# Editing a nanobody against a PilZ domain protein

The target was a PilZ domain protein from Planctomycetes bacterium Pan216: MPDHCDHSEHQRGPTRLLFKPKGGEKRRQAERITTRRSVLLRIGDDTHHVSLLDLSPTGSRVLNNAQLPIETRVVIDLLPEITLDATIRWCKTDVDGFQLGVHFDEPLAFETVWKVRAHRD

The starting nanobody, numbered sequentially like the target, was: EVQLVESGGGLVQPGGSLRLSCAASGRTDGIKEMGWFRQAPGKGRELVASISRDGSRIYYPDSVEGRFTISRDNAKRMVYLQMNSLRAEDTAVYYCAAVYSGEGEPEEVYWGQGTQVTVSS

Predicted starting complex, target first:
Amino acid sequence: MPDHCDHSEHQRGPTRLLFKPKGGEKRRQAERITTRRSVLLRIGDDTHHVSLLDLSPTGSRVLNNAQLPIETRVVIDLLPEITLDATIRWCKTDVDGFQLGVHFDEPLAFETVWKVRAHRD
Amino acid sequence: EVQLVESGGGLVQPGGSLRLSCAASGRTDGIKEMGWFRQAPGKGRELVASISRDGSRIYYPDSVEGRFTISRDNAKRMVYLQMNSLRAEDTAVYYCAAVYSGEGEPEEVYWGQGTQVTVSS
């Protein structure tokens, strides 16, 4: 059987939580809107809702509530029209679940990577 | 947190030129990629240019290839979009976007407030 996720002590590094300035709210400046996406990770008939942590042409990191064995074959739906065959290459315990390293069988075009990053539901 | 402020939009005749600027501030050392998007009324946001951190990878869609040029000045934390040979269909709000990933943190996309470009005879 493939190994379970490696256990690791998740360390947030020296950067503490970013505190918003109380009296320094950006007067008349544009606000920044950050968007993270829930995407689907499918194994046969099973579907996992995972959080997309990063994306590159060759793969992604996702956060899942459950671990998956390394080398599991999956299908990842980054958007309804963007579906990829992929393999779980690593799994790491996280304070919020399990981080999974997903490697795509075929690399994404750069425009497609940005389309996923920029999509808003 | 990262803040992006666009400038340089305005009214221009067809065939004219404009140069858009995007100033990044805050925790800019984690910015990995930057890009320009545009959104015409009633349409979704469309990627029109992107540039990697070191400038080695640049992308343009066919609709602007040869007319638009993205560049960056890392010392000034600026990204520029030179728009030449402007057409009526380039009329849109233009947004600067940055892909940020801090040490051990999820990837995030930050957006500017946008700057209006109107191409009208």

All structures and binding effects were computed, and none was tested experimentally.

## Mutant 1

E107->D + Y110->F was predicted to reduce affinity relative to the baseline, the best design so far, which stayed in place. In the binder's CDR3, E107 had hydrogen-bonded to the backbone of target L53 and L55 and formed a salt bridge with target R117, while Y110 lay against target R32. The mutant could not be placed reliably on the target. Aspartate keeps the charge but shortens the reach, which may have mattered, although phenylalanine's missing hydroxyl could also have contributed.

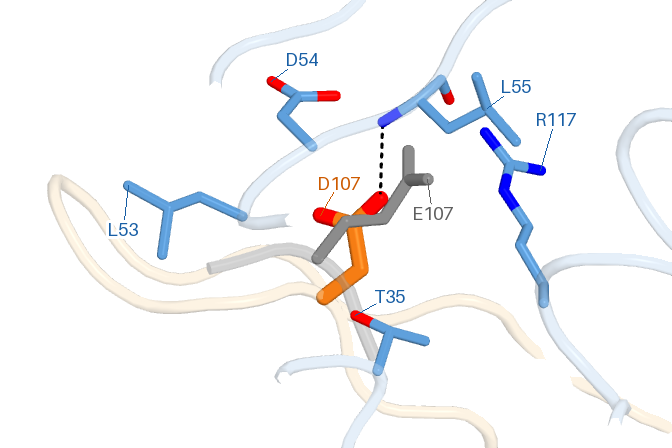
E107->D near target L53, L55 and R117, with the old side chain gray, the new one orange and target residues blue. Only one of the repeated predictions is pictured each time, with dashes for its possible hydrogen bonds; the text follows the consensus of the predictions, so the two can differ.

## Mutant 2

The predicted affinity of D29->F + G102->E + V109->I stayed about level with the baseline, which was kept. Binder positions 29 (CDR1) and 102 (CDR3) had no consistent target contact before or after. In CDR3, I109 preserved valine's contact with target R117 and added a backbone hydrogen bond to target I33, without evident benefit.

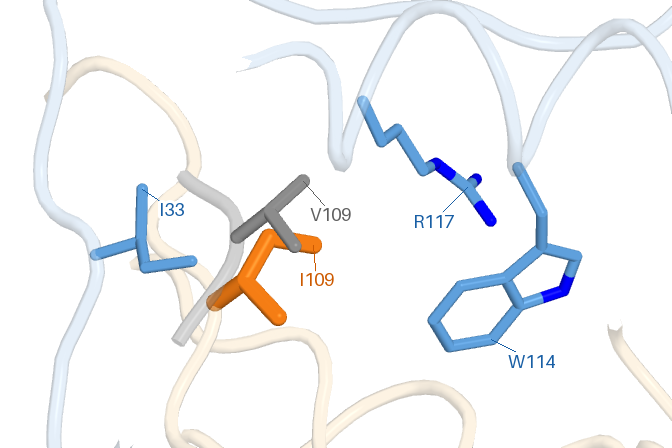
V109->I near target I33, W114 and R117.

## Mutant 3

The modeled interface after R57->V + V109->L was more stable, and this mutant became the baseline. The binder repositioned, with CDR2's V57 touching target F110 as arginine had. Binder L109 bonded to the backbone of target I33, as isoleucine had, but also reached W114 and A118 alongside R117 on the target helix. Leucine branches farther from the backbone and perhaps filled this space better, though its effect was not separated from that of V57.

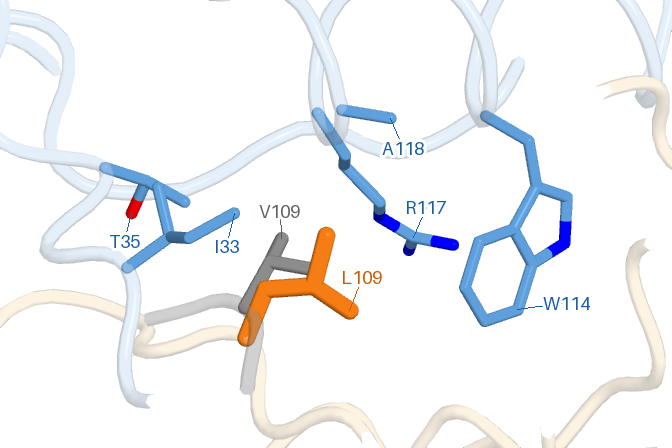
V109->L near target I33, W114, R117 and A118.

## Mutant 4

Modeling suggested that, upon S50->W + P106->V, the binder lost affinity, so the baseline stood. In CDR2, W50 exchanged serine's hydrogen bond to target W114 for added contact with target F110. In CDR3, P106 had rested against target R36 and L53, whereas valine only grazed target T15, L53 and R61. Proline's ring restricts the backbone and may have held the loop against the target.

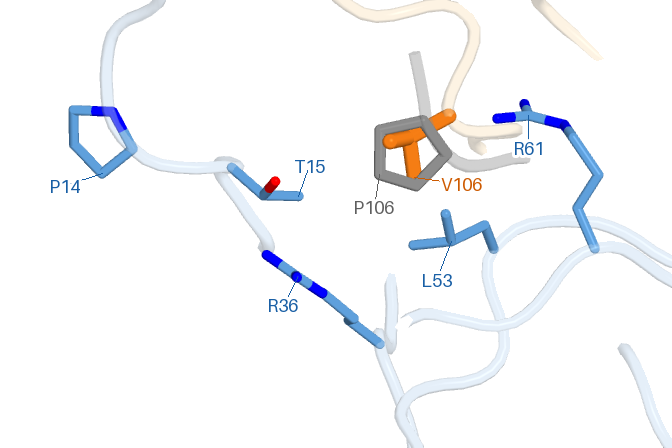
P106->V near target R36, L53 and R61.

## Mutant 5

Y59->K + L109->Y was predicted to weaken binding and was not kept. CDR2's Y59 had touched target F110 and E111 and hydrogen-bonded to E111. Lysine retained only F110, despite a charge complementary to glutamate. Binder Y109 lost leucine's contacts with target W114 and A118, and the salt bridge from binder E107 to target R117 disappeared. The aromatic ring probably suited this space poorly.

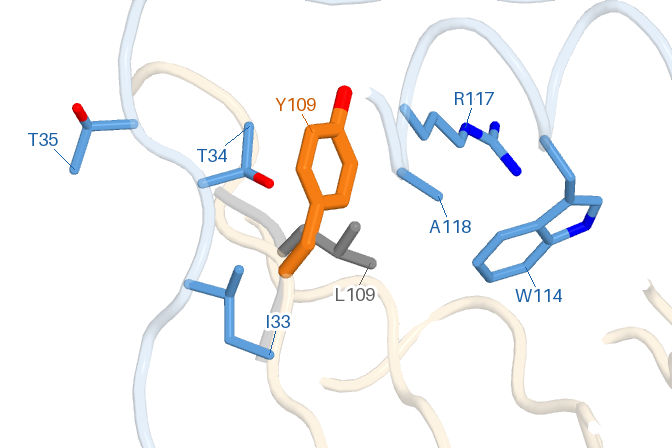
L109->Y near target I33, W114, R117 and A118.

## Mutant 6

The computed affinity of P106->F + L109->F sank far below the baseline, and both edits were dropped. The binder's proline had fitted against target R36 and L53, and its leucine against the target helix. With phenylalanine at both positions, no dependable binding arrangement emerged. Crowding was a possible cause, but there were no reliable contacts to confirm it.

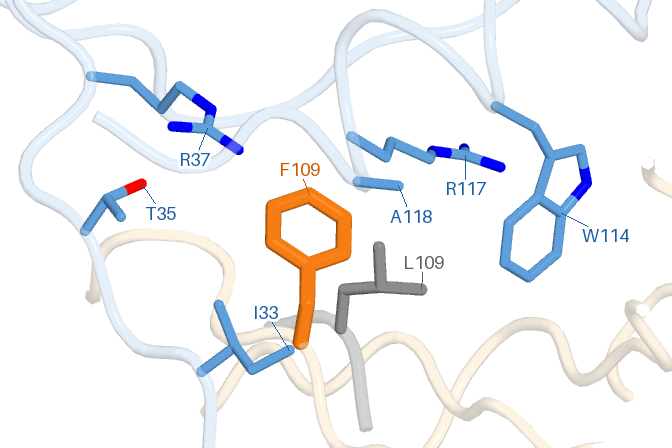
L109->F near target I33, W114, R117 and A118.

## Mutant 7

After Y59->N + P106->E + L109->N, the interface was predicted to be less stable, leaving the baseline unchanged. Binder E106 gained a salt bridge with target R36, and binder N109 added hydrogen bonds to target T35 and the backbone of target I33 and R117. However, N109 gave up target W114 and A118, and binder N59 lost target E111. The new polar bonds, which must compete with water, apparently did not repay those losses.

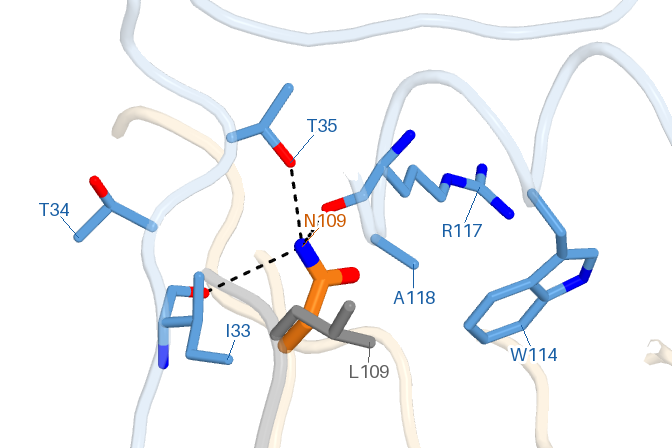
L109->N near target I33, T35, W114 and R117.

## Mutant 8

Modeling suggested that V99->Q + E103->N + E105->I, all in CDR3, cost the binder much of its affinity, and the baseline remained. V99 had sat against target W114 and R117, E103 had brushed target Q11, and E105 had hydrogen-bonded through its backbone to target R61. The mutant's placement was uncertain. A longer, polar residue beside the target's tryptophan was a plausible liability, but the other edits could not be excluded.

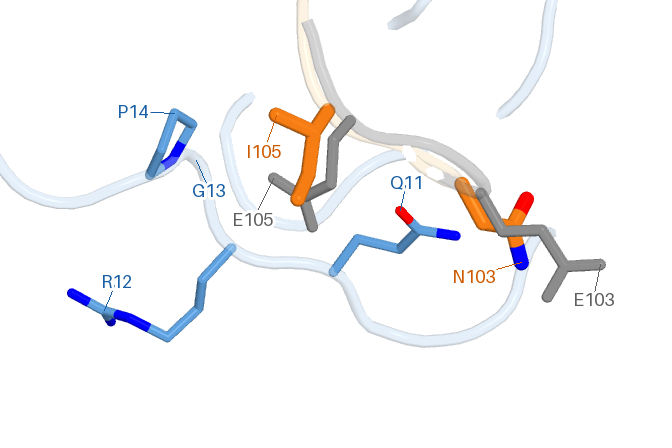
E105->I and E103->N near target Q11, R12, G13 and P14, with the mutant laid onto the baseline's pose.

## Mutant 9

Y59->F + P106->L was expected to reduce affinity and was set aside. Without tyrosine's hydroxyl, binder F59 still touched target E111 but could not hydrogen-bond to it, and it lost target F110 as the binder moved. Binder L106 kept target L53 but lost R36. Hydrophobic character alone therefore seemed insufficient to replace this pair.

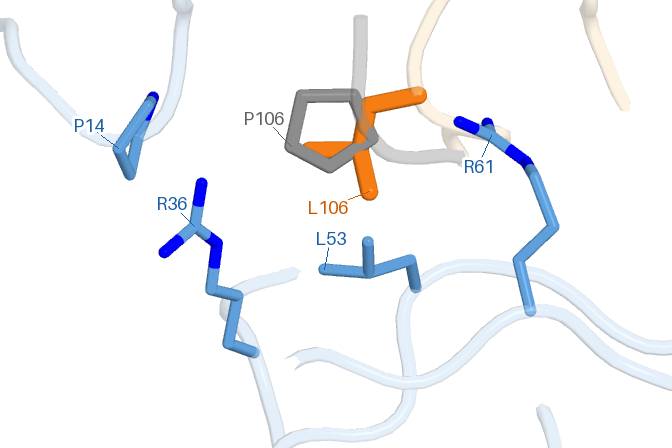
P106->L near target R36, L53 and R61.

## Mutant 10

The predicted affinity of M34->V + E105->G rose above the baseline, and both edits were carried forward. CDR1's residue 34 only skimmed target W114 in either form. Binder G105 preserved the hydrogen bond to target R61, which used the backbone and needed no glutamate side chain. Elsewhere, binder E107 gained contact with target T35, and binder Q113 with target R28. Glycine may have let CDR3 settle more easily, but the contacts offered no clear explanation.

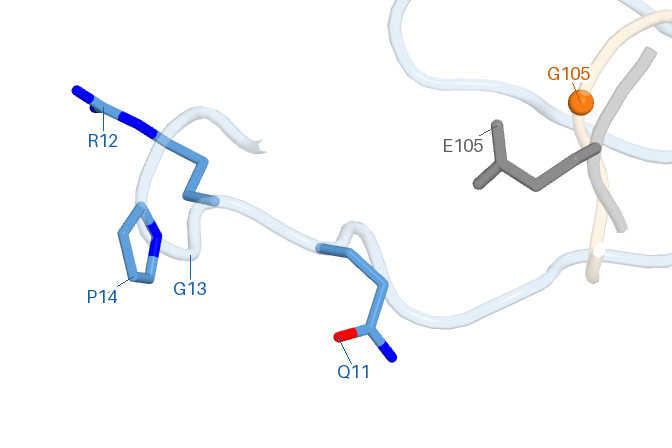
E105->G near target Q11, R12, G13 and P14.

## Mutant 11

The modeled interface after V99->W + Y110->K was far less stable, so the baseline was retained. No credible placement was found, and the binder's former contacts, from V99 to target W114 and R117 and from Y110 to target A30 and R32, could not be assessed. Tryptophan may have overfilled valine's space, or lysine may have been repelled by target R32.

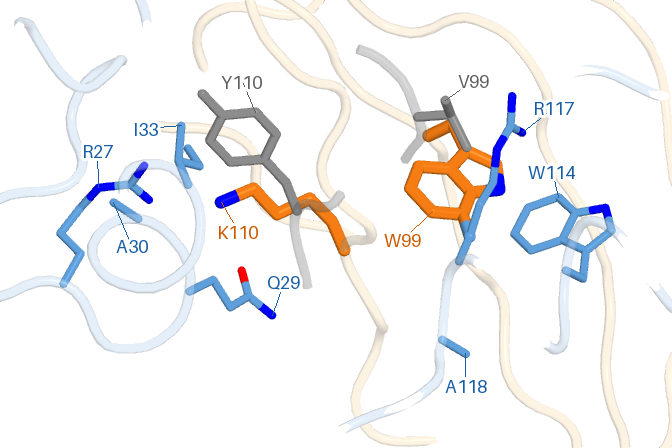
V99->W and Y110->K near target A30, I33, W114 and R117.

## Mutant 12

Modeling suggested that, upon G35->D + V57->A + Y59->E, the binder lost affinity heavily, and the edits were discarded. In CDR1, D35 hydrogen-bonded to target W114, which glycine had hardly reached. However, the binder moved, its smaller A57 lost target F110, and its E59 lost target E111, plausibly through repulsion between the two glutamates. Binder S50 also came away from target W114.

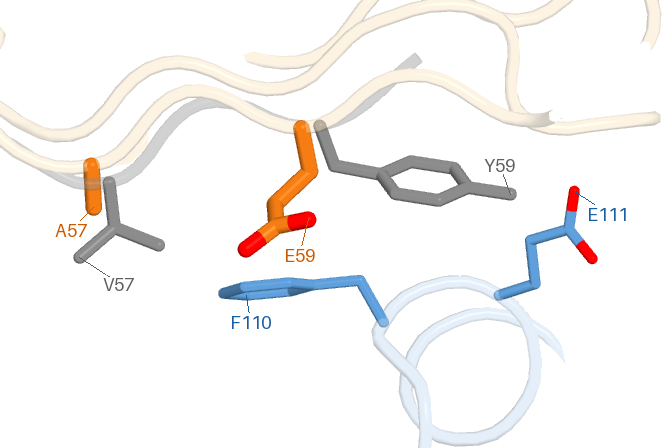
Y59->E and V57->A near target F110 and E111.

## Mutant 13

K32->Q + Y59->H + S101->M was predicted to enhance affinity and became the baseline. In CDR1, Q32 removed a positive charge near target R117. Unlike the earlier substitutes, binder H59 kept both the contacts with target F110 and E111 and the hydrogen bond to E111. In CDR3, M101 reached target D54, whereas serine had made no lasting contact. The binder also moved, losing the bond from its G105 to target R61. Reduced repulsion and added contact could both have helped.

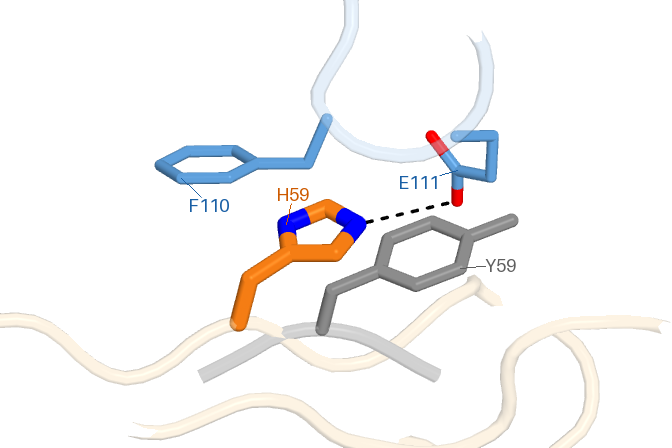
Y59->H near target F110 and E111.

## Mutant 14

The computed affinity of V34->M + G102->F + E103->F remained close to the baseline, which was kept. Although the binder repositioned, its M34 touched target W114 as lightly as valine had, F102 found no consistent partner, and F103 merely brushed target T15. The added rings apparently had little surface to bury against.

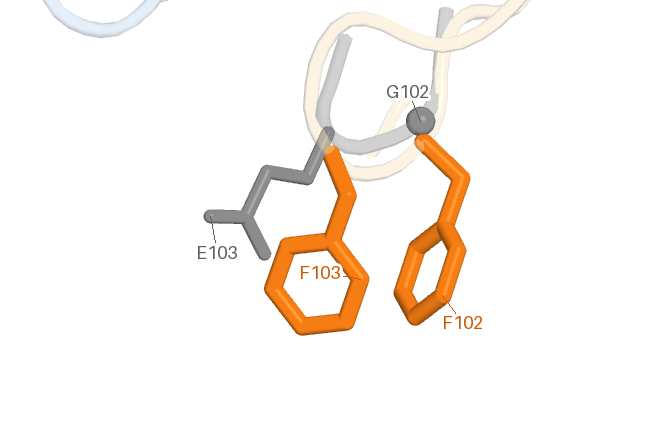
E103->F and G102->F, with the baseline laid onto the mutant's pose and no target residue close enough to draw.

## Mutant 15

After S50->V + L109->W, the predicted interface was much less stable, and the baseline stood. Binder V50 maintained serine's contact with target W114. Binder W109 retained only target R117, losing W114, A118 and the backbone bond to I33 as the binder shifted. Together with the tyrosine and phenylalanine mutants, this suggested that position 109 could not accommodate an aromatic ring well.

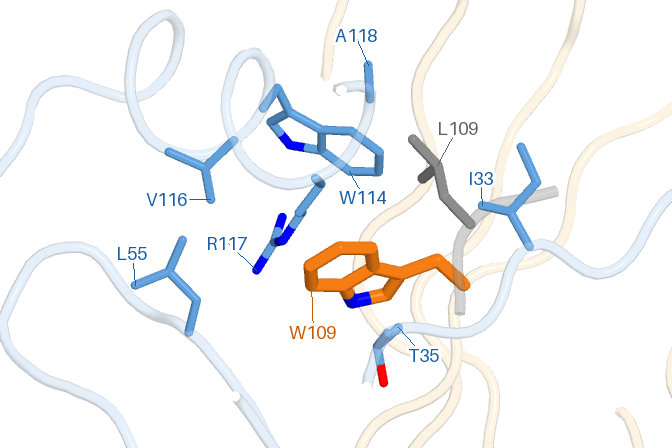
L109->W near target I33, W114, R117 and A118.

## Mutant 16

Modeling suggested that, upon S50->I + Y100->E + G102->E, the binder gained affinity, making this the new baseline. Binder I50 spanned target F110 and W114, where serine had met only W114. Neither CDR3 position contacted the target consistently before or after. Target W114 gained a hydrogen bond from binder E33 and contact with binder A97, but lost binder L47, and binder G105 regained target R61. Isoleucine's fit against the aromatic pair was a plausible cause, though the glutamates might have contributed at a distance.

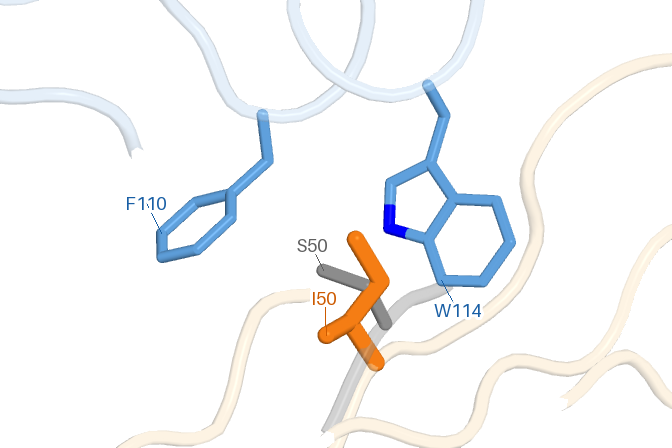
S50->I near target F110 and W114.

## Mutant 17

I50->L + A97->G + V99->S was predicted to reduce affinity and was not adopted. Binder L50 still spanned target F110 and W114. In CDR3, however, G97 scarcely reached target W114, and S99 kept W114 but lost target R117. The salt bridge from binder R45 to target E31 also vanished. The smaller side chains probably left the target helix less well covered.

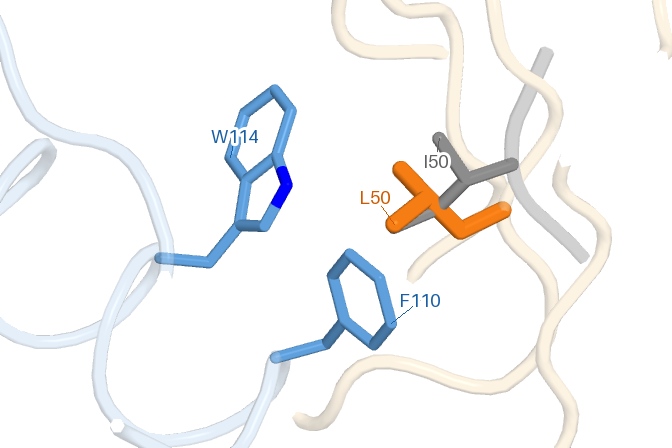
I50->L near target F110 and W114.

## The resulting design

Mutant 16 was the best overall, combining the edits from mutants 3, 10, 13 and 16. It was predicted to bind far better than the starting nanobody, with moderate confidence in the modeled interface.

Its sequence was: EVQLVESGGGLVQPGGSLRLSCAASGRTDGIQEVGWFRQAPGKGRELVAIISRDGSVIHYPDSVEGRFTISRDNAKRMVYLQMNSLRAEDTAVYYCAAVEMEEGGPEELYWGQGTQVTVSS

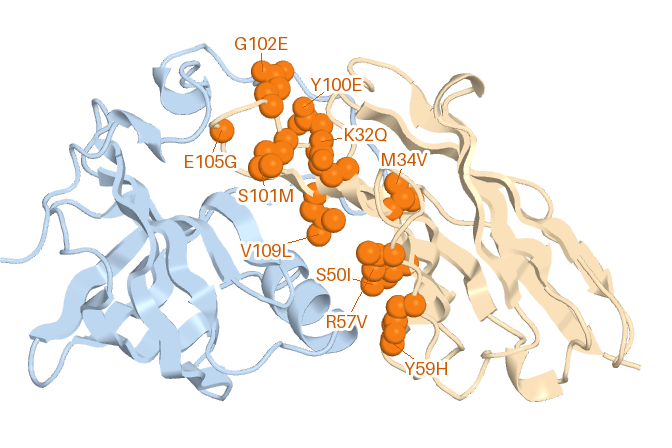
The whole final complex, with the target pale blue, the binder pale orange and side chains that differ from the start as orange spheres.

## What the predictions favored

The interface centered on the target helix bearing F110, E111, W114, R117 and A118. Every mutant combined edits, so preferences at single positions remained inferences.

Against this helix, the predictions favored compact aliphatic side chains at binder I50, V57, A97, V99 and L109. Binder position 59 did best with a ring able to hydrogen-bond to target E111, either tyrosine or histidine. Binder E33 and E107 supplied negative charge for target R117, while neutral Q32 avoided repelling it.

Beside the helix, the favored designs kept binder P106 against target R36 and L53, along with backbone hydrogen bonds from binder E107 to target L53 and from binder L109 to target I33. Binder positions 29, 34 and 102 appeared tolerant.

In the binder, the predictions argued against aromatic or polar residues at 109, replacing P106 or V99, and losing the hydrogen bond from 59. They also counseled caution in changing E107 or Y110. Extra polar bonds did not appear to compensate for lost coverage of the target helix.